# Designing a minibinder against an ImmA/IrrE family metallo-endopeptidase

Our target was an ImmA/IrrE family metallo-endopeptidase from Eubacteriales.

Target sequence: MNTKELVHALCEEYHTNDPFELADSIGITVTYEKLGSVQGFYNQCFRHKFIHINQDSSEEKQRFTCAHELGHAILHPEANSPFLRENTLFSIDKMEVQANRFAVDLLFSDYELQDYIARPITDAARRMGVTIPLAEYRMKSVEPALFHTY

Starting binder: GESDTVSYGLNLPTPDGLGEVRITAPADSELNEKELIQIALEIMVDSLRVAIEEAEKEGNDERVEELKEELEELKEIIKENYPDVDESFLD

The two are predicted to dock like this:
């Protein structure tokens, strides 16, 4: 099952594409903290799952960060990448791509992106607030609204 | 290409994976390993403190007691595995 299909299933089950509502529905506590240059954290302590968001980020960035950390929580539930004992950076790079793809699939429905199908990719990237490669990923799967259903 | 962020992972070396932290930061940040470890451990402890506060607000005494026991266990694991970390946040 690809990331977009997984996101659709989650949105259908919980009746939301709001990352904060989705986190609450699946039992993840979201908190806001002063995190300096760090954008966010996902952590699990025993059975308790948390997303920590940099309180100094813009609301748009906070929303994306929450969606990104949900991607880590859902796609990588038992990532074995101990910072102290293995090649963590390489593994995390692949996880970052997958988490970012989860975020844009969650945050932006095909319906919301209809107006951008015929536009330059730079317009879509600006609309979503993401890099051009990530916008290209998302726009590749946008279905025209002619027969569109959720 | 698709990311302007990087993630770091920290696991506590326990048989059942009691603690896990994933840190997302800008790709161009120059994060010191010692600072990353310190922050990750602080976040793990803070997470349980937040959970305790929420359970107290709900009046769920049984969950409060369970969370407090888990917090004390986490503190011991940190002291045992990271003796060089600044432990002031454990108070």
């Amino acid at each position: 099952m690809n990331t977009k299909e997984l996101v659709h299933a989650l949105c259908e089950e919980y009746h939301t594409n709001d990352p904060f509502e989705l986190a609450d529905s699946i039992g993840i506590t979201v908190t806001y903290e002063k995190l300096g240059s760090v954008q966010g954290f996902y952590n699990q302590c025993f059975r308790h799952k948390f997303i920590h968001i940099n309180q100094d980020s813009s609301e748009e960035k906070q929303r994306f960060t929450c969606a990104h950390e949900l991607g880590h929580a859902i796609l990588h539930p038992e990532a074995n990448s101990p910072f102290l004992r293995e090649n963590t950076l390489f593994s995390i790079d692949k996880m970052e791509v997958q988490a970012n793809r989860f975020a844009v699939d969650l945050l932006f429905s095909d319906y919301e992106l209809q107006d951008y199908i015929a536009r330059p990719i730079t317009d879509a990237a600006r609309r979503m607030g993401v890099t051009i490669p990530l916008a290209e990923y998302r726009m590749k799967s946008v279905e025209p609204a002619l027969f569109h259903t959720y | 290409g698709e990311s302007d962020t990087v993630s770091y992972g920290l696991n506590l070396p326990t048989p059942d994976g009691l603690g896990e932290v994933r840190i997302t930061a800008p790709a161009d940040s120059e994060l010191n390993e010692k600072e990353l470890i310190q922050i990750a451990l602080e976040i793990m402890v803070d997470s349980l403190r937040v959970a305790i506060e929420e359970a107290e607000k709900e009046g769920n005494d049984e969950r409060v007691e369970e969370l407090k026991e888990e917090l004390e266990e986490l503190k011991e694991i940190i002291k045992e595995n990271y003796p060089d970390v600044d432990e002031s946040f454990l108070d």

Every structure and binding outcome here was predicted from a model of the interface, not measured.

## Y8F/V50Y/E70R

Versus the starting design, our current lead, Y8F/V50Y/E70R was probably the weaker binder, so we set it aside. The binder's Y50 reached target T29, T31 and F50, but its F8 only grazed target L89, where the tyrosine had packed. Reversing the charge at binder position 70 removed a salt bridge to target R47 and a hydrogen bond to H48. That may have hurt, though the trial did not isolate it.

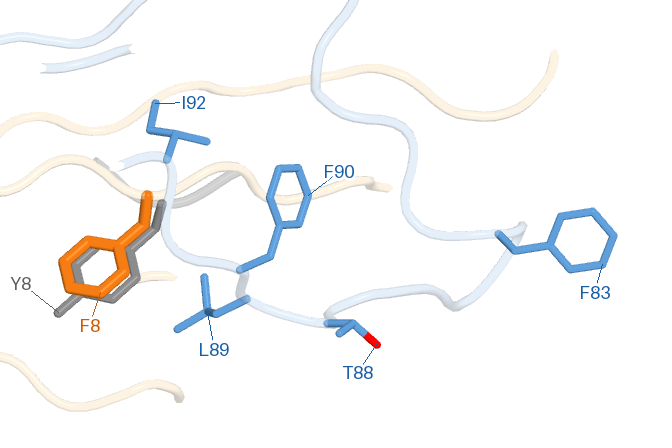
Y8F near target L89, F90 and I92, with the old side chain in gray, the new one in orange and target residues in blue. Only one of the repeated predictions is pictured each time, with dashes for its possible hydrogen bonds; the text follows the consensus of the predictions, so the two can differ.

## L74F

The predicted interface for L74F was about as good as that of the current lead, which we kept. In the binder's second helix, phenylalanine traded leucine's contact with target C45 for one with F46, apparently an even exchange.

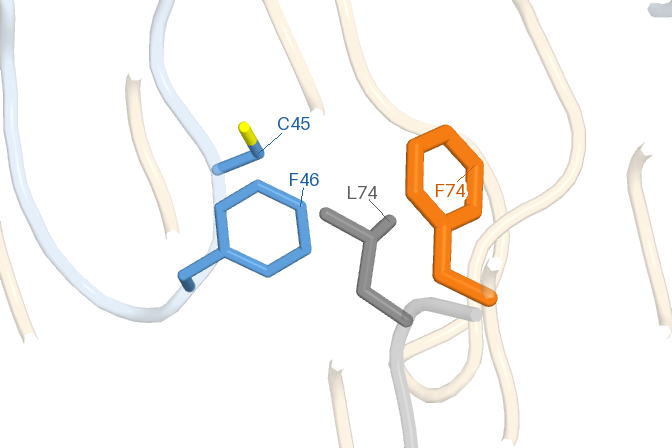
L74F beside target C45 and F46.

## T5V

T5V performed worse than the current lead in the predictions and was dropped. Threonine, in the binder's first strand, had hydrogen-bonded to target E96. Valine has nearly the same shape but no hydroxyl, so that missing bond is the likely explanation.

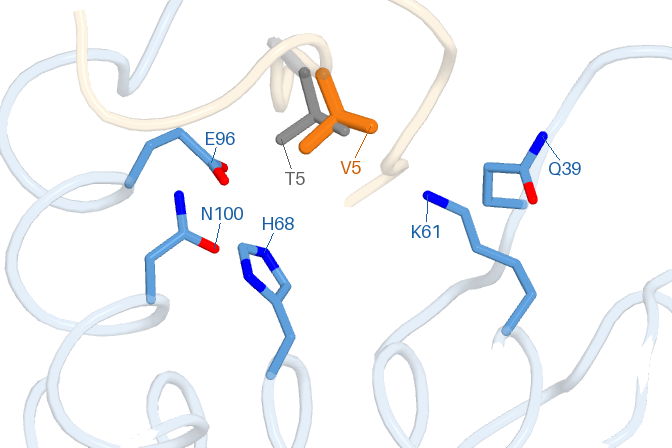
T5V with target H68, E96 and N100.

## L10I

Versus the current lead, L10I was probably an equally good binder, and we did not adopt it. Leucine in the first strand had only brushed target L84, and isoleucine brushed T88, so little seemed at stake.

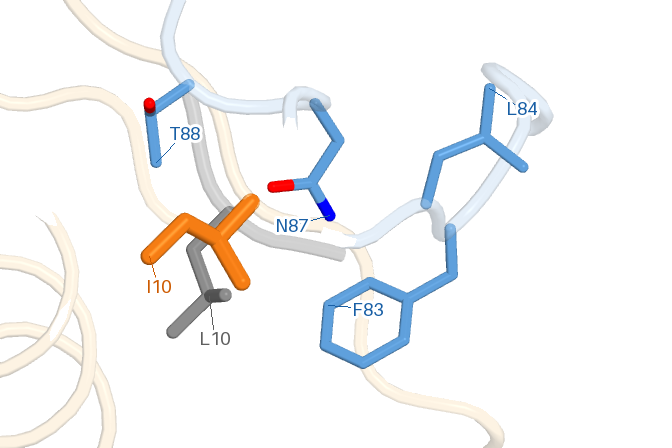
L10I near target L84 and T88.

## Y8P

The prediction for Y8P was far worse than for the current lead, and we discarded it. Tyrosine had rested on target L89, but the variant could not be placed reliably on the target. Proline lacks a backbone NH and fits strands poorly, so it may have distorted the binder's first strand.

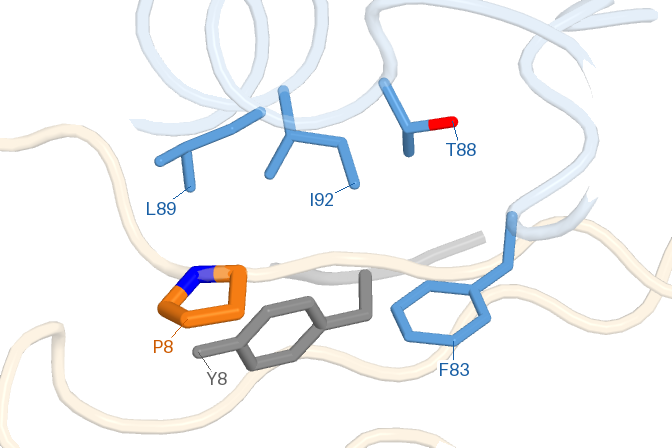
Y8P, laid onto the earlier design's pose, near target T88, L89 and I92.

## I37W

I37W performed on par with the current lead in the model and was not carried forward. Isoleucine in the binder's first helix had no consistent partner, whereas tryptophan reached target N87 and T88. Contacts with target N100 and F41 faded elsewhere, perhaps offsetting the gain.

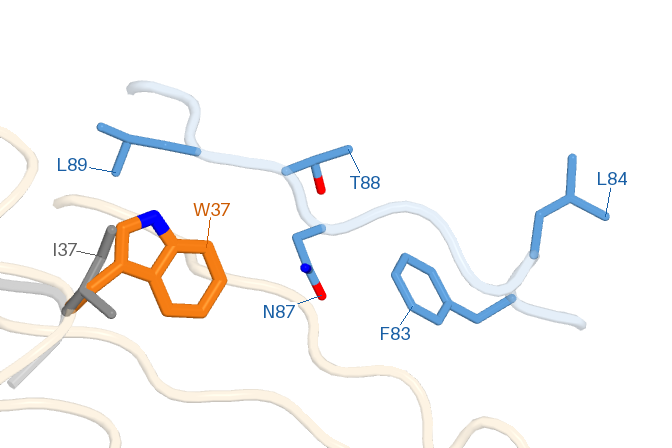
I37W beside target N87 and T88.

## I39M

Versus the current lead, I39M was predicted to bind far more strongly, and it took over. Isoleucine in the first helix had packed against target F41; methionine kept that contact and added V38. Its longer, flexible side chain probably fitted this hydrophobic patch better. Nearby, binder I43 and V50 gained packing on target N43 and F50, respectively.

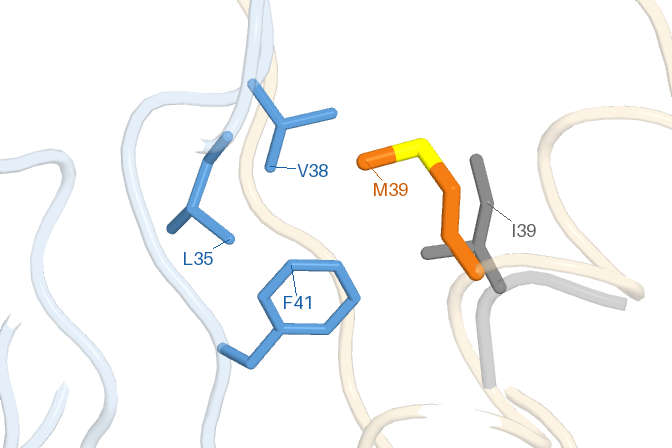
I39M with target L35, V38 and F41.

## V21Y/V50Y/L74N

The modelled interface for V21Y/V50Y/L74N was worse than that of the current lead, so we moved on without it. In the binder's second strand, Y21 kept valine's contact with target N43 but lost F41. Binder Y50 added target T29, while binder N74 gave up leucine's faint touch on target C45 and F46. Lost hydrophobic contact may have mattered, but no single mutation can be blamed.

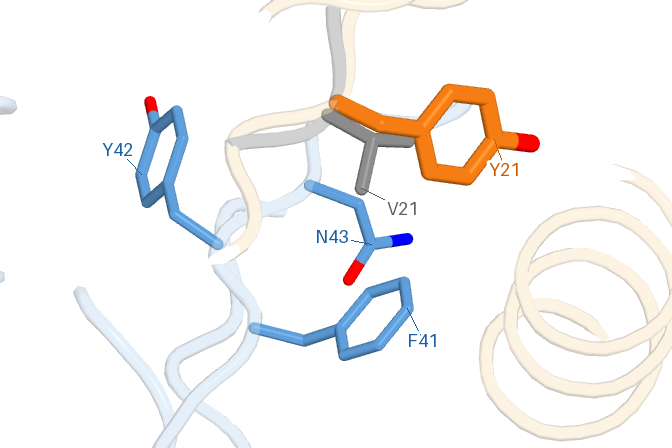
V21Y beside target F41, Y42 and N43.

## E2L

E2L performed better in the predictions and became the current lead. Glutamate near the binder's N-terminus had offered only a backbone hydrogen bond to target T131. Leucine packed against target E60, K61, F64 and G129, and its backbone bonded to G129. Binder S3 also settled onto target F64 and V130. A nonpolar side chain probably anchored this end, using the aromatic ring and the carbon stems of the charged residues.

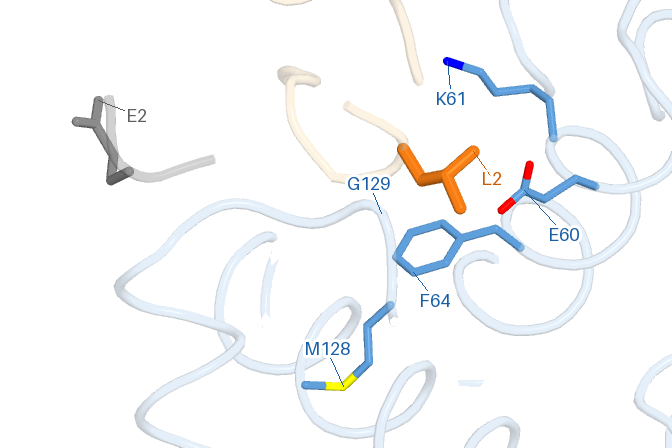
E2L with target E60, K61, F64 and G129, the old binder laid onto the new pose.

## T5I/L18F/R63K

Versus the current lead, T5I/L18F/R63K was probably a much weaker binder, and we dropped it. Binder I5 packed on target H68 but gave up the hydrogen bond to E96. Binder F18 found target A79, and binder K63 lost arginine's slight contact with target H48. The missing hydroxyl echoed T5V, although the other mutations may have contributed.

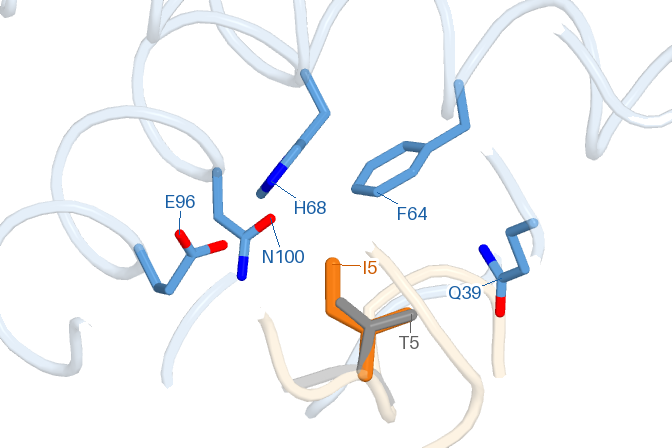
T5I near target H68 and E96.

## L2K/G9E/I23F

The predicted interface for L2K/G9E/I23F fell far below that of the current lead, which stayed. Lysine lost all of leucine's steady contacts at binder position 2, and glutamate lost glycine's backbone bond to target F90. Binder F23 packed on target V38 and F41, as isoleucine had. Releasing two attachment points at once plausibly explained the drop.

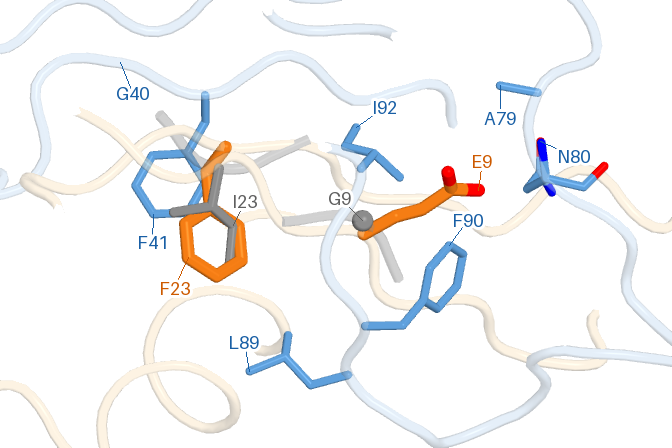
I23F and G9E with target F41, A79, N80 and F90.

## G9V

G9V performed on par with the current lead in the model, and we kept glycine for now. Valine, which suits strands, preserved the backbone bond to target F90 and added packing against it. The contacts did not explain why this brought no gain.

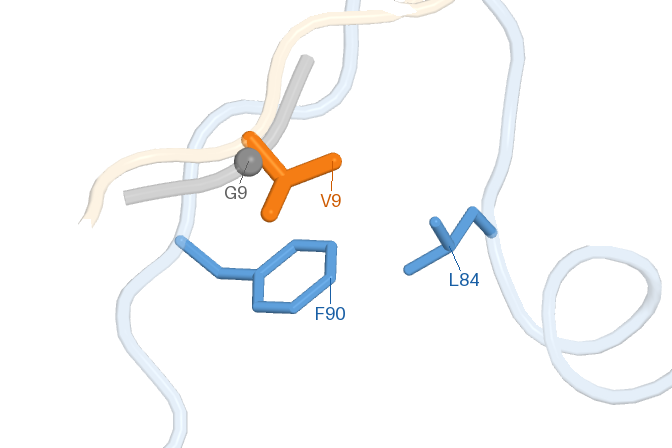
G9V beside target L84 and F90.

## I43Y

Versus the current lead, I43Y was probably the weaker binder and was left behind. Isoleucine in the first helix had nestled against target F41, N43 and H52. Tyrosine kept F41 and reached L35 but lost the other two, suggesting that its ring fitted the site poorly.

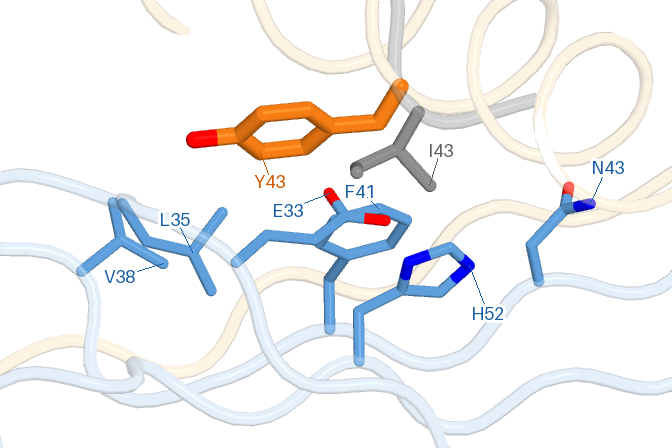
I43Y among target L35, F41, N43 and H52.

## S3G

The computed interface for S3G roughly matched that of the current lead, so serine stayed. Glycine gave up packing on target F64 and V130 and a bond to T131, but its backbone bonded to N100. Binder L2 picked up target V130 and T131, perhaps compensating.

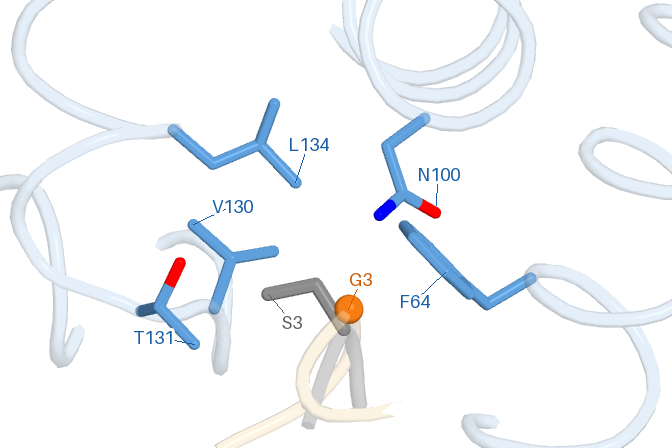
S3G near target F64, N100, V130 and T131.

## T5Y/G9F/Y82V

T5Y/G9F/Y82V performed far worse than the current lead in the predictions and was discarded. Binder Y5 met target Q39 instead of bonding to E96, and binder F9 met target M95 instead of pairing with F90. Binder V82 lost a marginal contact with target T88. Two bulky rings may have displaced the first strand, though neither was tested alone.

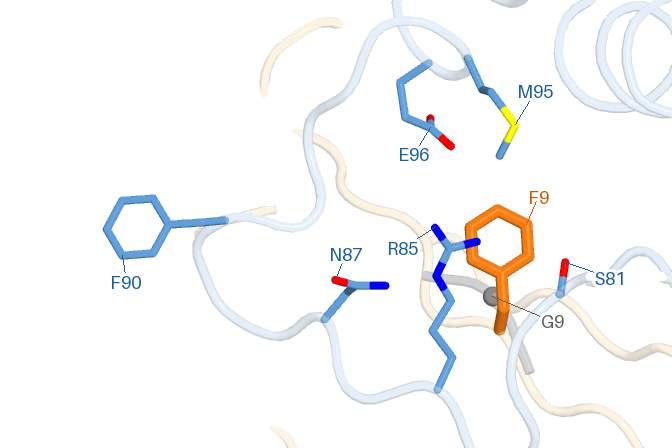
G9F with target F90, M95 and E96.

## S47Y

Versus the current lead, S47Y was probably a far weaker binder, and we kept serine. That small residue in the first helix had hydrogen-bonded to target N43 and H52. Tyrosine retained packing on F50 and added F46 but lost both bonds, and binder M39 slipped off target F41. The ring probably crowded a tight polar site and shifted the helix.

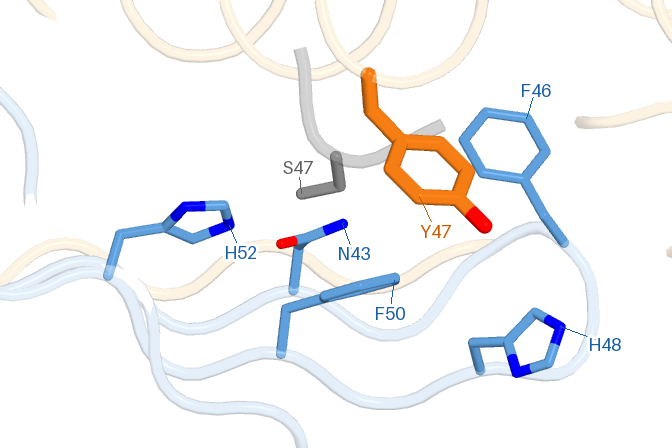
S47Y among target N43, F46, F50 and H52.

## G1S/G9V/R22F

The predicted interface for G1S/G9V/R22F was better than that of the current lead, and we carried all three mutations forward. Binder S1 added a hydrogen bond to the backbone of target T131, and binder V9 packed on target L84 while still pairing with F90. In the second strand, F22 lost arginine's bond to target H76 but kept the backbone pairing with Y42. Its ring lay against target Y42, H72, H76 and M95, surroundings that plausibly suit an aromatic residue. Since G9V alone had been neutral, the gain probably involved the other mutations, whose effects we could not separate.

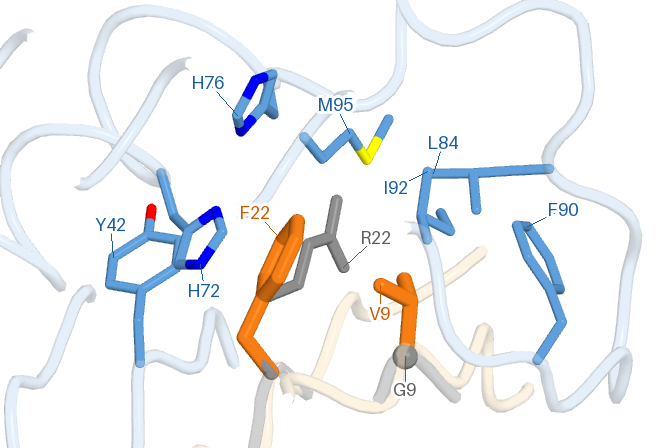
R22F and G9V with target Y42, H72, H76, L84, F90 and M95.

## What the predictions favored

The best design combined G1S, E2L, G9V, R22F and I39M. It had a confidently modelled interface and was predicted to bind far better than the start.

Final binder: SLSDTVSYVLNLPTPDGLGEVFITAPADSELNEKELIQMALEIMVDSLRVAIEEAEKEGNDERVEELKEELEELKEIIKENYPDVDESFLD

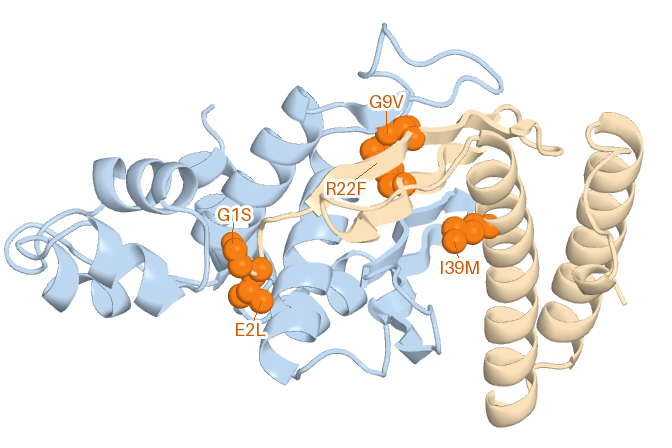
The final complex, with the target in pale blue, the binder in pale orange and side chains that differ from the start as orange spheres.

The predictions favored a binder whose strands paired with the target's backbone: position 9 with target F90, and positions 20, 22 and 24 with target Q44, Y42 and Q39/G40. Glycine or valine served at binder position 9, and phenylalanine at 22 belonged to an improved combination.

The clearest modelled gains came from aliphatic packing, with binder M39 on target V38 and F41, and binder L2 beside target F64. Binder position 43 preferred isoleucine to tyrosine. Small hydroxyl side chains were favored at binder position 5, facing target E96, and at 47, facing target N43 and H52.

The predictions argued against proline at binder position 8, tyrosine at 43 or 47, and losing threonine at 5. Less directly, they warned against lysine at 2 and glutamate or phenylalanine at 9. Extra bulk at binder positions 37 and 74 bought nothing, and the larger side chains that displaced hydrogen bonds at 5 and 47 appeared only in variants predicted to bind more weakly.